The target is a TIGR00153 family protein from Gammaproteobacteria.

Target sequence: MGTGFLGIFASSPFKPLQAHMQTVQSASLALVDFIDAVFAENWSKAEEAYQSIAHLESQADAQKKDIRLHLPKSLFMPVSRSDLLSLLAAQDKIANKAKDISGILLGRRLKFPENVQDEYRAFLNCCCQTIEQAMLAVGAFDELLETGFKGHEVKLVENMILTLDTLEDESDKLQRKLRAKLYEHEEQLNPVDAIFLYEVIKWTGDLADRAQHAGHCLQLLVAR

Starting minibinder sequence: QSEIERDLKKLEVLARLFLILFDARSDLRELEDDVEDLIIEDEDNAEELAELAEAVESASKIIEILIDIIDVLIKAVIEEMRRQAREESGQ

Co-folded model of the target and the binder:
Amino acid sequence: MGTGFLGIFASSPFKPLQAHMQTVQSASLALVDFIDAVFAENWSKAEEAYQSIAHLESQADAQKKDIRLHLPKSLFMPVSRSDLLSLLAAQDKIANKAKDISGILLGRRLKFPENVQDEYRAFLNCCCQTIEQAMLAVGAFDELLETGFKGHEVKLVENMILTLDTLEDESDKLQRKLRAKLYEHEEQLNPVDAIFLYEVIKWTGDLADRAQHAGHCLQLLVAR
Amino acid sequence: QSEIERDLKKLEVLARLFLILFDARSDLRELEDDVEDLIIEDEDNAEELAELAEAVESASKIIEILIDIIDVLIKAVIEEMRRQAREESGQ
């Protein structure tokens, strides 16, 4: 029973949200390791990386459920429960997507053609940078609460969200280049492999889209 | 060959269906969260919302079963195609 009652009054829901986003970022970093193993055709290491991603996704899901269960109906802060749950949902979808991407590639022992791999790595790295930026923005939100949403702290978070938007725009450009390059080699691919590879490109882009969405959820919280 | 073309068409259909079900599963996860939020926020309708939550959970279980079945079917078609390729190469 140690911290139950006092924890409710003494703790902020933003520390658990930050911990959740750190778990989510760890899943995206494990996805980079997974992709490196797939491209090296080291399927044993790919399976180990997948198990890491699946564990982190399960951990993020448990963190989400715990936050939802213990979040009070009325907060003592100038933020709404609904806005916090929207942020949490946006964060959690990133981990779900990382697991889906790695699961499809591992289950079919599927990899991008060698001449497309550098473009996919650049695209994935940009998506992971977008996730990292979202994590930094979520982490900065605690400071906003301590200062009572003062103008310079609000501007700091808004600038972090502008950086997020720039990174997501770059990921969109890299996605278009990657799709175009895969299309140049499409006739050399098994049609089923092509279907799944185009979907993996879309799902990878969703990582950045979901990170940007989390930033916009924060923007709404700040604007209140 | 005609049989190879049929097998490739089967794989195409199964792959597209697999991906549709993956998207549906993602949507059902989001819906589960939304229904849980409504139960917390709307005490007057909590019993009806709990029935909805059970329906969403049942749909999720059905989607998972379908994903598993289609995955098995995709693997079976791929293995049959590999067997046929070995026979044509004289293995």
């Amino acid at each position: 029973m140690g911290t139950g009652f006092l924890g409710i009054f003494a703790s902020s829901p933003f520390k658990p949200l930050q911990a959740h986003m750190q778990t989510v970022q760890s899943a995206s970093l494990a996805l980079v390791d997974f992709i490196d193993a797939v491209f090296a055709e080291n399927w044993s290491k790919a399976e180990e990386a997948y198990q890491s991603i699946a564990h982190l996704e399960s951990q993020a899901d448990a963190q989400k459920k715990d936050i939802r269960l213990h979040l009070p109906k009325s907060l003592f802060m100038p933020v709404s429960r609904s806005d916090l749950l929207s942020l949490l949902a946006a964060q959690d979808k990133i981990a779900n997507k990382a697991k889906d991407i790695s699961g499809i590639l591992l289950g079919r022992r599927l990899k991008f053609p060698e001449n497309v791999q550098d473009e996919y790595r650049a695209f994935l790295n940009c998506c992971c940078q977008t996730i990292e930026q979202a994590m930094l923005a979520v982490g900065a939100f605690d400071e906003l609460l301590e200062t009572g949403f003062k103008g310079h702290e609000v501007k700091l978070v808004e600038n972090m969200i502008l950086t997020l938007d720039t990174l997501e725009d770059e990921s969109d450009k890299l996605q278009r280049k990657l799709r175009a390059k895969l299309y140049e080699h499409e006739e050399q691919l098994n049609p089923v492999d092509a279907i799944f590879l185009y979907e993996v490109i879309k799902w990878t882009g969703d990582l950045a889209d979901r990170a940007q969405h989390a930033g916009h959820c924060l923007q709404l919280l700040v604007a209140r | 060959q005609s049989e190879i073309e049929r097998d490739l068409k089967k794989l195409e259909v199964l792959a597209r269906l697999f991906l549709i079900l993956f998207d549906a599963r993602s949507d059902l996860r989001e819906l589960e969260d939304d229904v849980e939020d409504l139960i917390i926020e709307d005490e007057d309708n909590a019993e009806e919302l709990a029935e909805l939550a059970e329906a969403v959970e049942s749909a999720s279980k059905i989607i998972e079963i379908l994903i598993d079945i289609i995955d098995v079917l995709i693997k079976a078609v791929i293995e049959e195609m590999r067997r046929q390729a070995r026979e044509e190469s004289g293995q």

Every structure and every effect on binding described here is predicted by computation, and none has been measured.

The first trial gives the binder tyrosine in place of Arg16, valine in place of Ile40 and isoleucine in place of Glu64. Arg16 rests against target Ile195, Ile40 meets target Lys73 through packing and a backbone hydrogen bond, and Glu64 has no steady partner. The variant comes out ahead in the prediction and becomes the working design. Tyr16 keeps the contact with Ile195, Val40 lies against target Arg81, and binder Arg29 now reaches target Asn96. Improved packing may be responsible, but no single substitution can take the credit.

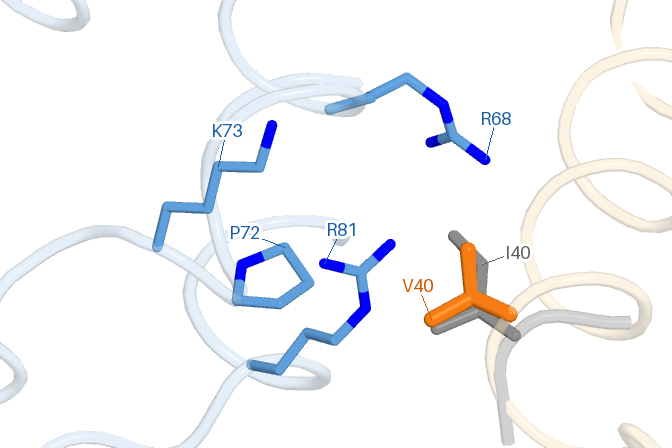
Valine (orange) in place of Ile40 (gray), with target Arg68, Pro72, Lys73 and Arg81 in blue. Here and below, any dashes link polar atoms that lie close in one sampled model; a bond that most other predictions lack is treated as absent in the text.

The second trial puts serine in place of Glu12, which touches target Ile195, and isoleucine in place of Asp33, which forms a salt bridge with target Lys64 and contacts target Arg68. The pair is expected to reduce affinity sharply and is discarded. The binder can no longer be placed reliably, so its new contacts are unknown. Removing a carboxylate from between positive side chains is a plausible cause.

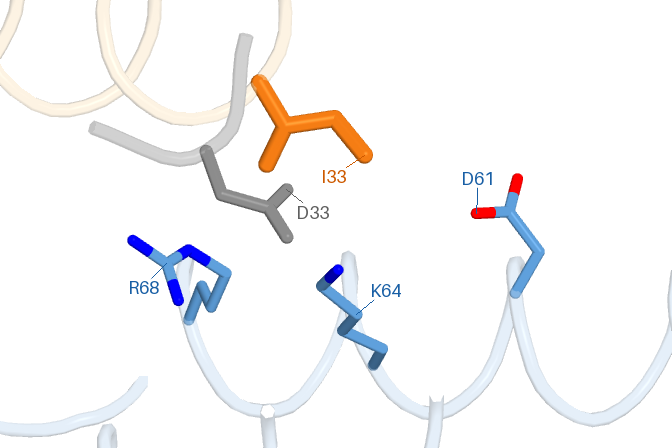
Isoleucine in place of Asp33, with target Asp61, Lys64 and Arg68.

Next come leucine in place of Tyr16, which lies on target Ile195, and glutamine in place of Phe22, which lies on target Asp100 and Trp203. This variant falls behind in the prediction and is dropped. No dependable binding arrangement emerges, though a polar amide may be a poor partner for the tryptophan ring.

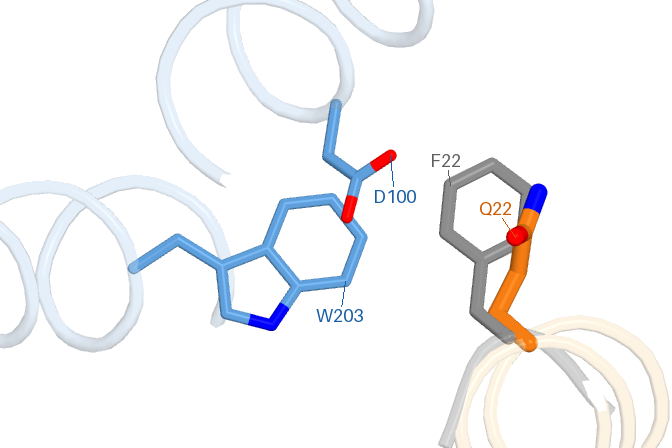
Glutamine in place of Phe22, beside target Asp100 and Trp203.

The fourth trial introduces lysine in place of Phe18 and tyrosine in place of Arg29. Phe18 sits against target Ile104 and Phe196, while Arg29 touches target Asn96 and pairs with target Asp100. The prediction puts the variant far behind, and the working design stands. The modelled complex is too uncertain to inspect. A charge on a hydrophobic patch and a lost salt bridge could each be costly.

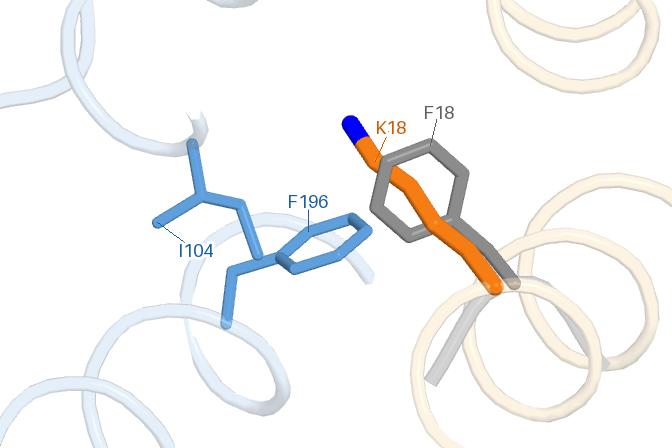
Lysine in place of Phe18, with target Ile104 and Phe196.

The fifth trial tests only isoleucine in place of Phe22, the ring that contacts target Asp100 and Trp203. Predicted affinity is about the same, and phenylalanine stays. Ile22 loses Asp100 but still meets Trp203, suggesting that hydrophobic contact with the tryptophan matters more than aromaticity.

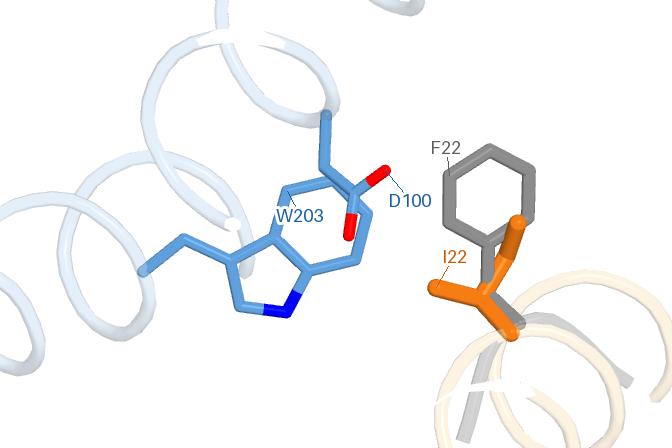
Isoleucine in place of Phe22, near target Asp100 and Trp203.

In the sixth trial, isoleucine stands in place of Glu36, a salt-bridge partner of target Arg68. The substitution is expected to enhance affinity and is carried forward. Ile36 fits against target Lys65, Arg68 and Leu69, probably using the leucine and the hydrocarbon stems of the basic residues as a nonpolar surface. Changes elsewhere may contribute: binder Arg29 and Glu32 gain salt bridges to target Glu57 and Lys65, respectively, and binder Asp23 no longer sits close to the like-charged target Glu199.

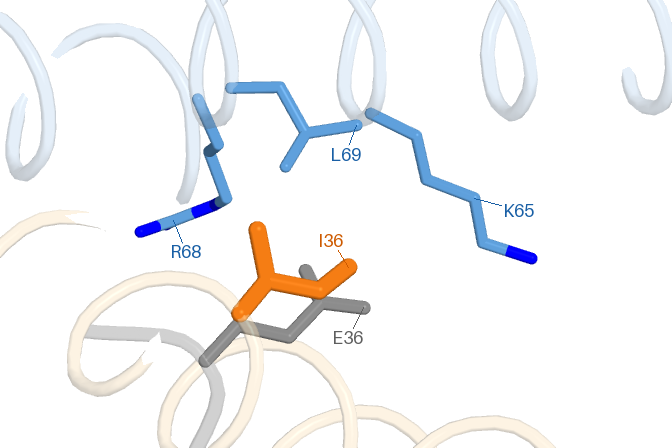
Isoleucine in place of Glu36, with target Lys65, Arg68 and Leu69.

The seventh trial has threonine in place of Arg29 and aspartate in place of Glu32. Besides the salt bridges just described, Arg29 hydrogen-bonds to target Asn96. The variant comes out behind in the prediction and is set aside. Neither new residue holds a steady contact, apparently because both are too short, and binder Asp23 again approaches target Glu199.

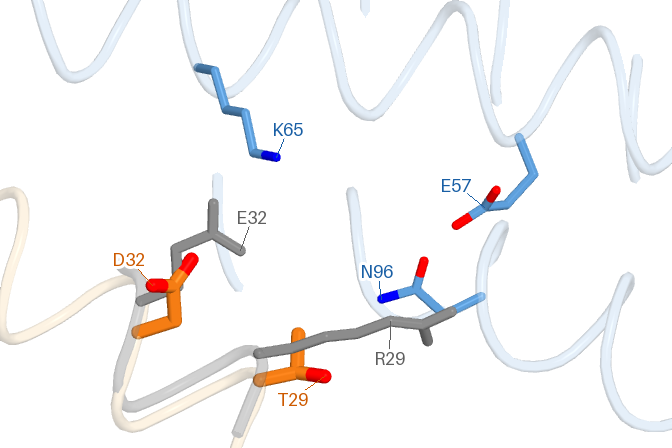
Threonine in place of Arg29 and aspartate in place of Glu32, with target Glu57, Lys65 and Asn96.

The eighth trial combines phenylalanine in place of Leu11, which touches target Val192, with valine in place of Arg29, the partner of target Glu57 and Asn96. Together they are expected to reduce affinity, so neither is kept. Phe11 spreads across target Val192, Ile195 and Phe196, whereas Val29 only grazes target Lys64 and Asn96. Losing the arginine's polar contacts may outweigh the added packing, or the larger ring may itself fit poorly.

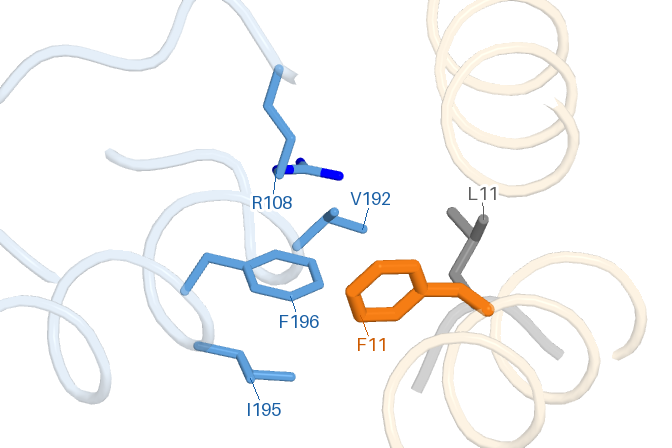
Phenylalanine in place of Leu11, with target Arg108, Val192, Ile195 and Phe196.

Methionine in place of Glu12 and isoleucine in place of Phe22 make up the ninth trial. Glu12 now just brushes target Ile195, and Phe22 still contacts target Asp100 and Trp203. The prediction puts this pair ahead, and both enter the working design. Met12 settles onto Ile195 and Ile22 onto Trp203. Since Ile22 alone makes little difference in the fifth trial, the likelier source of the gain is methionine, whose flexible nonpolar chain suits an isoleucine neighbour.

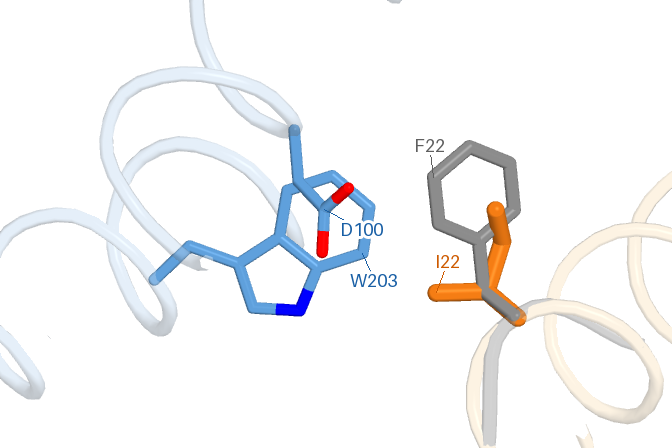
Isoleucine in place of Phe22, shown with target Asp100 and Trp203.

The tenth trial puts leucine in place of Ile39, which has no stable contact with the target. Expected affinity hardly moves, and isoleucine is retained. Leucine also finds no partner, consistent with a conservative exchange outside the interface.

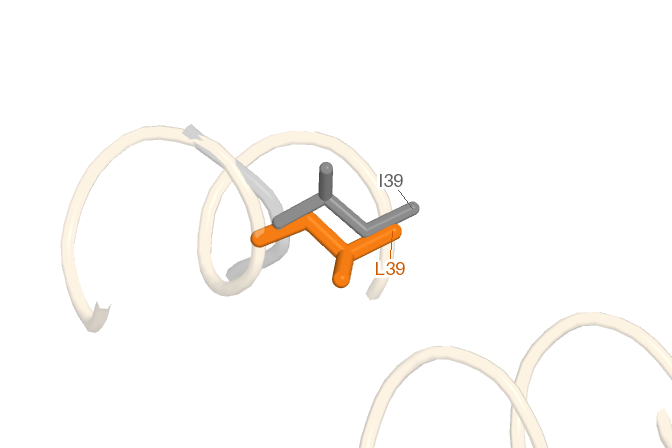
Leucine in place of Ile39, with no target residue near enough to draw.

The eleventh trial uses histidine in place of Tyr16, which rests on target Ile195, and aspartate in place of Glu30, which both packs and pairs with target Lys93. The variant draws level in the prediction and is not adopted. His16 loses its contact, while Asp30 keeps only the salt bridge. The lost packing therefore seems to contribute little.

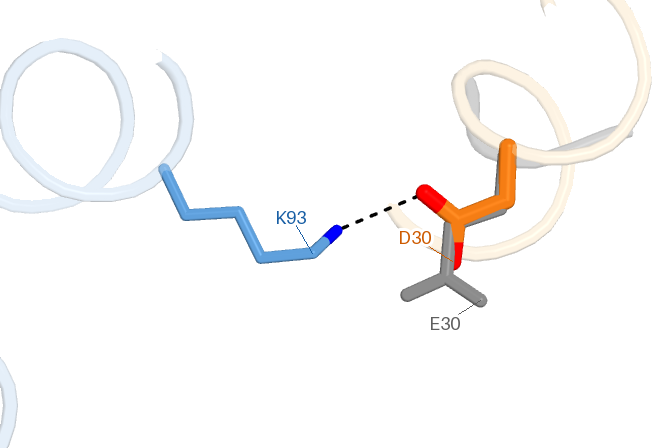
Aspartate in place of Glu30, beside target Lys93.

In the twelfth trial, glycine appears in place of Glu32 and glutamine in place of Glu43. The glutamates pair with target Lys65 and Lys73, respectively. No appreciable change in affinity is expected, and the working design stays as it is. Both salt bridges disappear, which suggests they are dispensable, as ion pairs exposed to water often are.

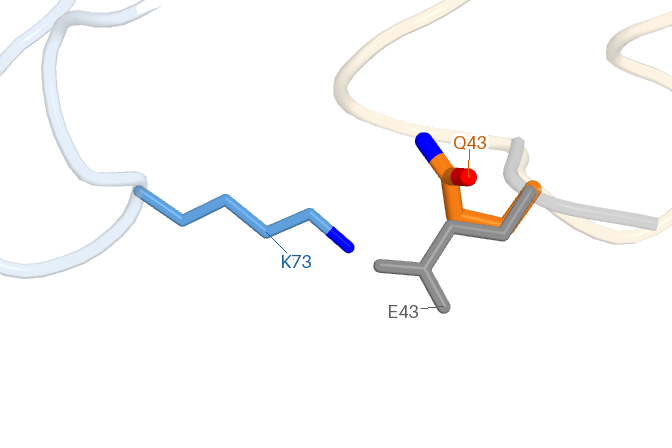
Glutamine in place of Glu43, beside target Lys73.

The thirteenth trial brings lysine in place of Leu8, histidine in place of Leu11 and leucine in place of Ile22. The original residues touch target Pro191, Val192 and Trp203, in that order. This combination comes out behind in the prediction and is dropped. Lys8 loses the proline, His11 remains on the valine, and Leu22 contacts target Ile104 as well as the tryptophan. Greater polarity beside a nonpolar patch may be the cost, though the effects cannot be separated.

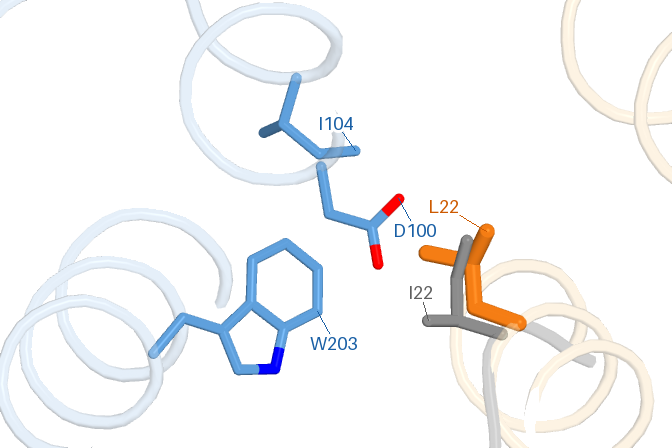
Leucine in place of Ile22, with target Asp100, Ile104 and Trp203.

The fourteenth trial sets threonine in place of Leu11, on target Val192, and tyrosine in place of Asp33, now salt-bridged to target Lys64 and Arg68. A large reduction in affinity is expected, and the pair is rejected. Thr11 scarcely reaches the valine, while Tyr33 lies against both basic residues without pairing with their charges. As in the second trial, loss of the carboxylate is a likely cause, although neither trial isolates it.

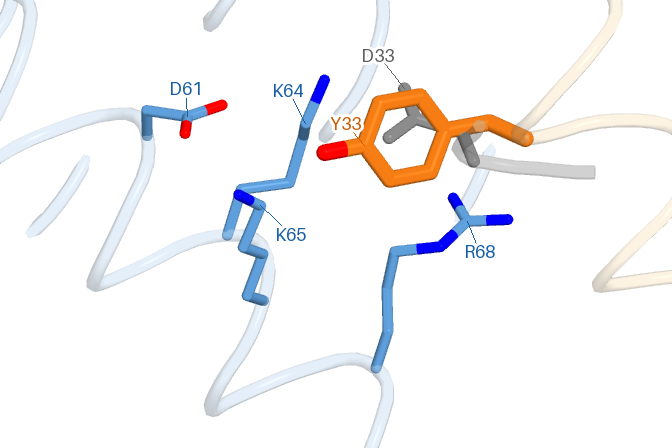
Tyrosine in place of Asp33, with target Asp61, Lys64, Lys65 and Arg68.

Serine in place of Ile22, the neighbour of target Trp203, is the sole substitution in the fifteenth trial. It is expected to reduce affinity, so isoleucine remains. Ser22 still touches the tryptophan, but a small polar side chain presumably covers the ring less well than isoleucine or phenylalanine.

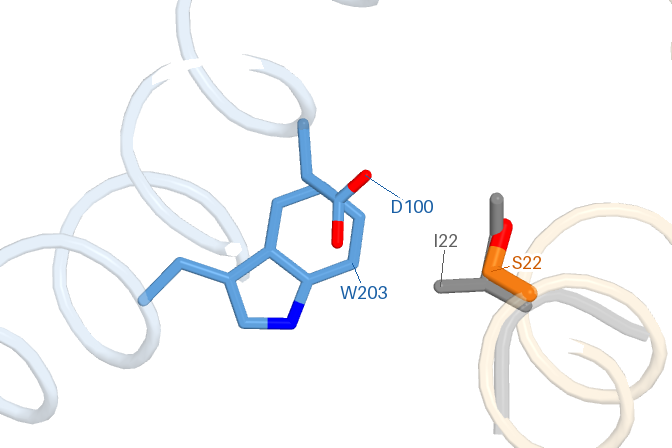
Serine in place of Ile22, near target Asp100 and Trp203.

The sixteenth trial pairs alanine in place of Leu11, which contacts target Val192, with threonine in place of Ile65, a second-helix residue without a steady target contact. The variant comes out ahead in the prediction, and both substitutions are kept. Ala11 only skims the valine and Thr65 has no partner, but binder Met12 gains target Pro191 and binder Ile78 reaches Val192. The small, helix-favouring alanine may let these residues settle closer, though a contribution from Thr65 cannot be excluded.

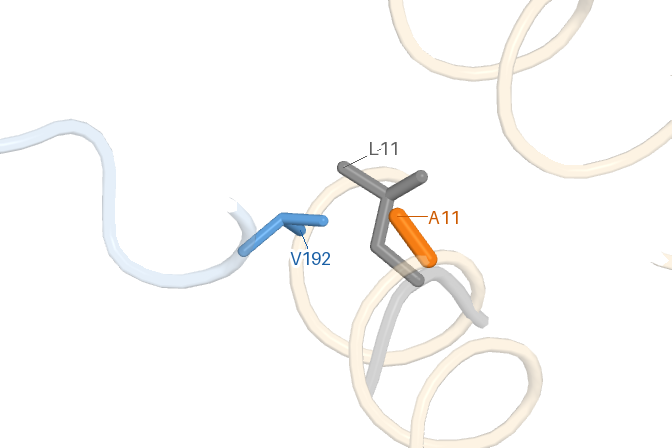
Alanine in place of Leu11, beside target Val192.

The seventeenth trial puts glutamine in place of Ala11, lightly touching target Val192, and arginine in place of Asp37, which forms salt bridges with target Arg68 and Arg81. The prediction leaves this variant behind, and it is not retained. Gln11 still only skims the valine, but the binder shifts, with Arg37 lying against target Leu85 and hydrogen-bonding to target Ser86. Binder Glu30 and Glu32 also lose their salt bridges. Repulsion between Arg37 and the target arginines plausibly drives the movement.

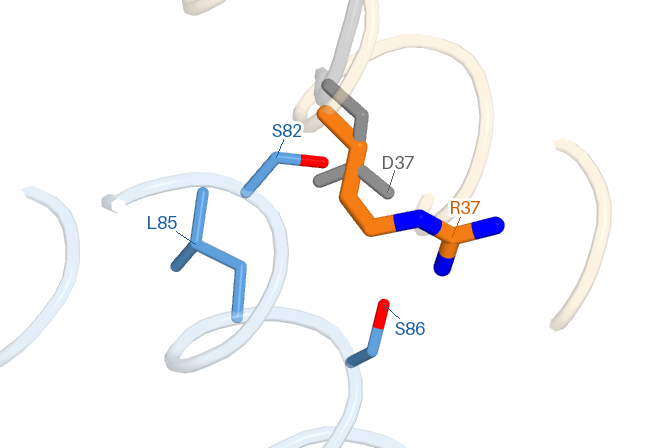
Arginine in place of Asp37, with the old binder overlaid on the new pose and target Ser82, Leu85 and Ser86 drawn.

The best design overall is that of the sixteenth trial, which comes out far ahead of the start in the prediction and has a confidently modelled interface. It carries Ala11, Met12, Tyr16, Ile22, Ile36, Val40, Ile64 and Thr65.

Final sequence: QSEIERDLKKAMVLAYLFLILIDARSDLRELEDDVIDLIVEDEDNAEELAELAEAVESASKIIITLIDIIDVLIKAVIEEMRRQAREESGQ

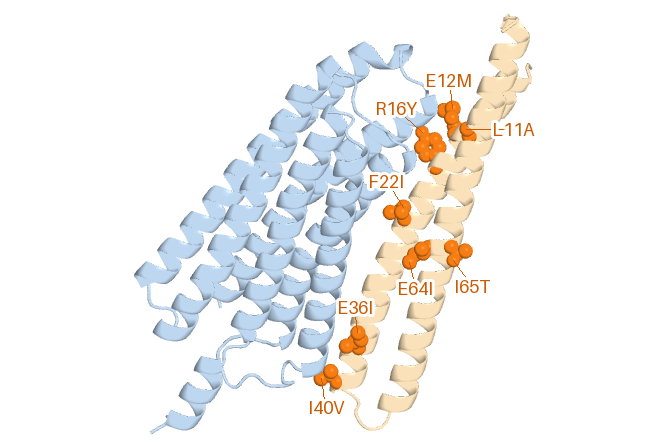
The whole final complex, with the target pale blue, the binder pale orange and side chains that differ from the start as orange spheres.

Against this target, the predictions favour a binder whose first helix presents a hydrophobic stretch followed by a largely charged one. Binder Leu8, Met12, Ala15, Phe18 and Leu19 cover the nonpolar surface of target Pro191, Ile195, Phe196 and Ile104, with binder Ile78 adding contact at target Val192. Binder position 22 is best served by a substantial hydrophobic side chain, isoleucine or phenylalanine, against target Trp203, while alanine suffices at position 11.

Further along the binder, the favoured residues are a long, basic arginine at 29, near target Asn96, and aspartates at 33 and 37, facing target Lys64, Arg68 and Arg81. Between the aspartates, isoleucine at 36 packs beside target Leu69 and is preferred to glutamate. The salt bridges of binder Glu32 and Glu43 appear optional. The predictions argue against a small polar residue at 22 and, less certainly because the substitutions come in combinations, against lysine at 8 or 18, replacement of Arg29, and removal or reversal of the negative charge at 33 or 37.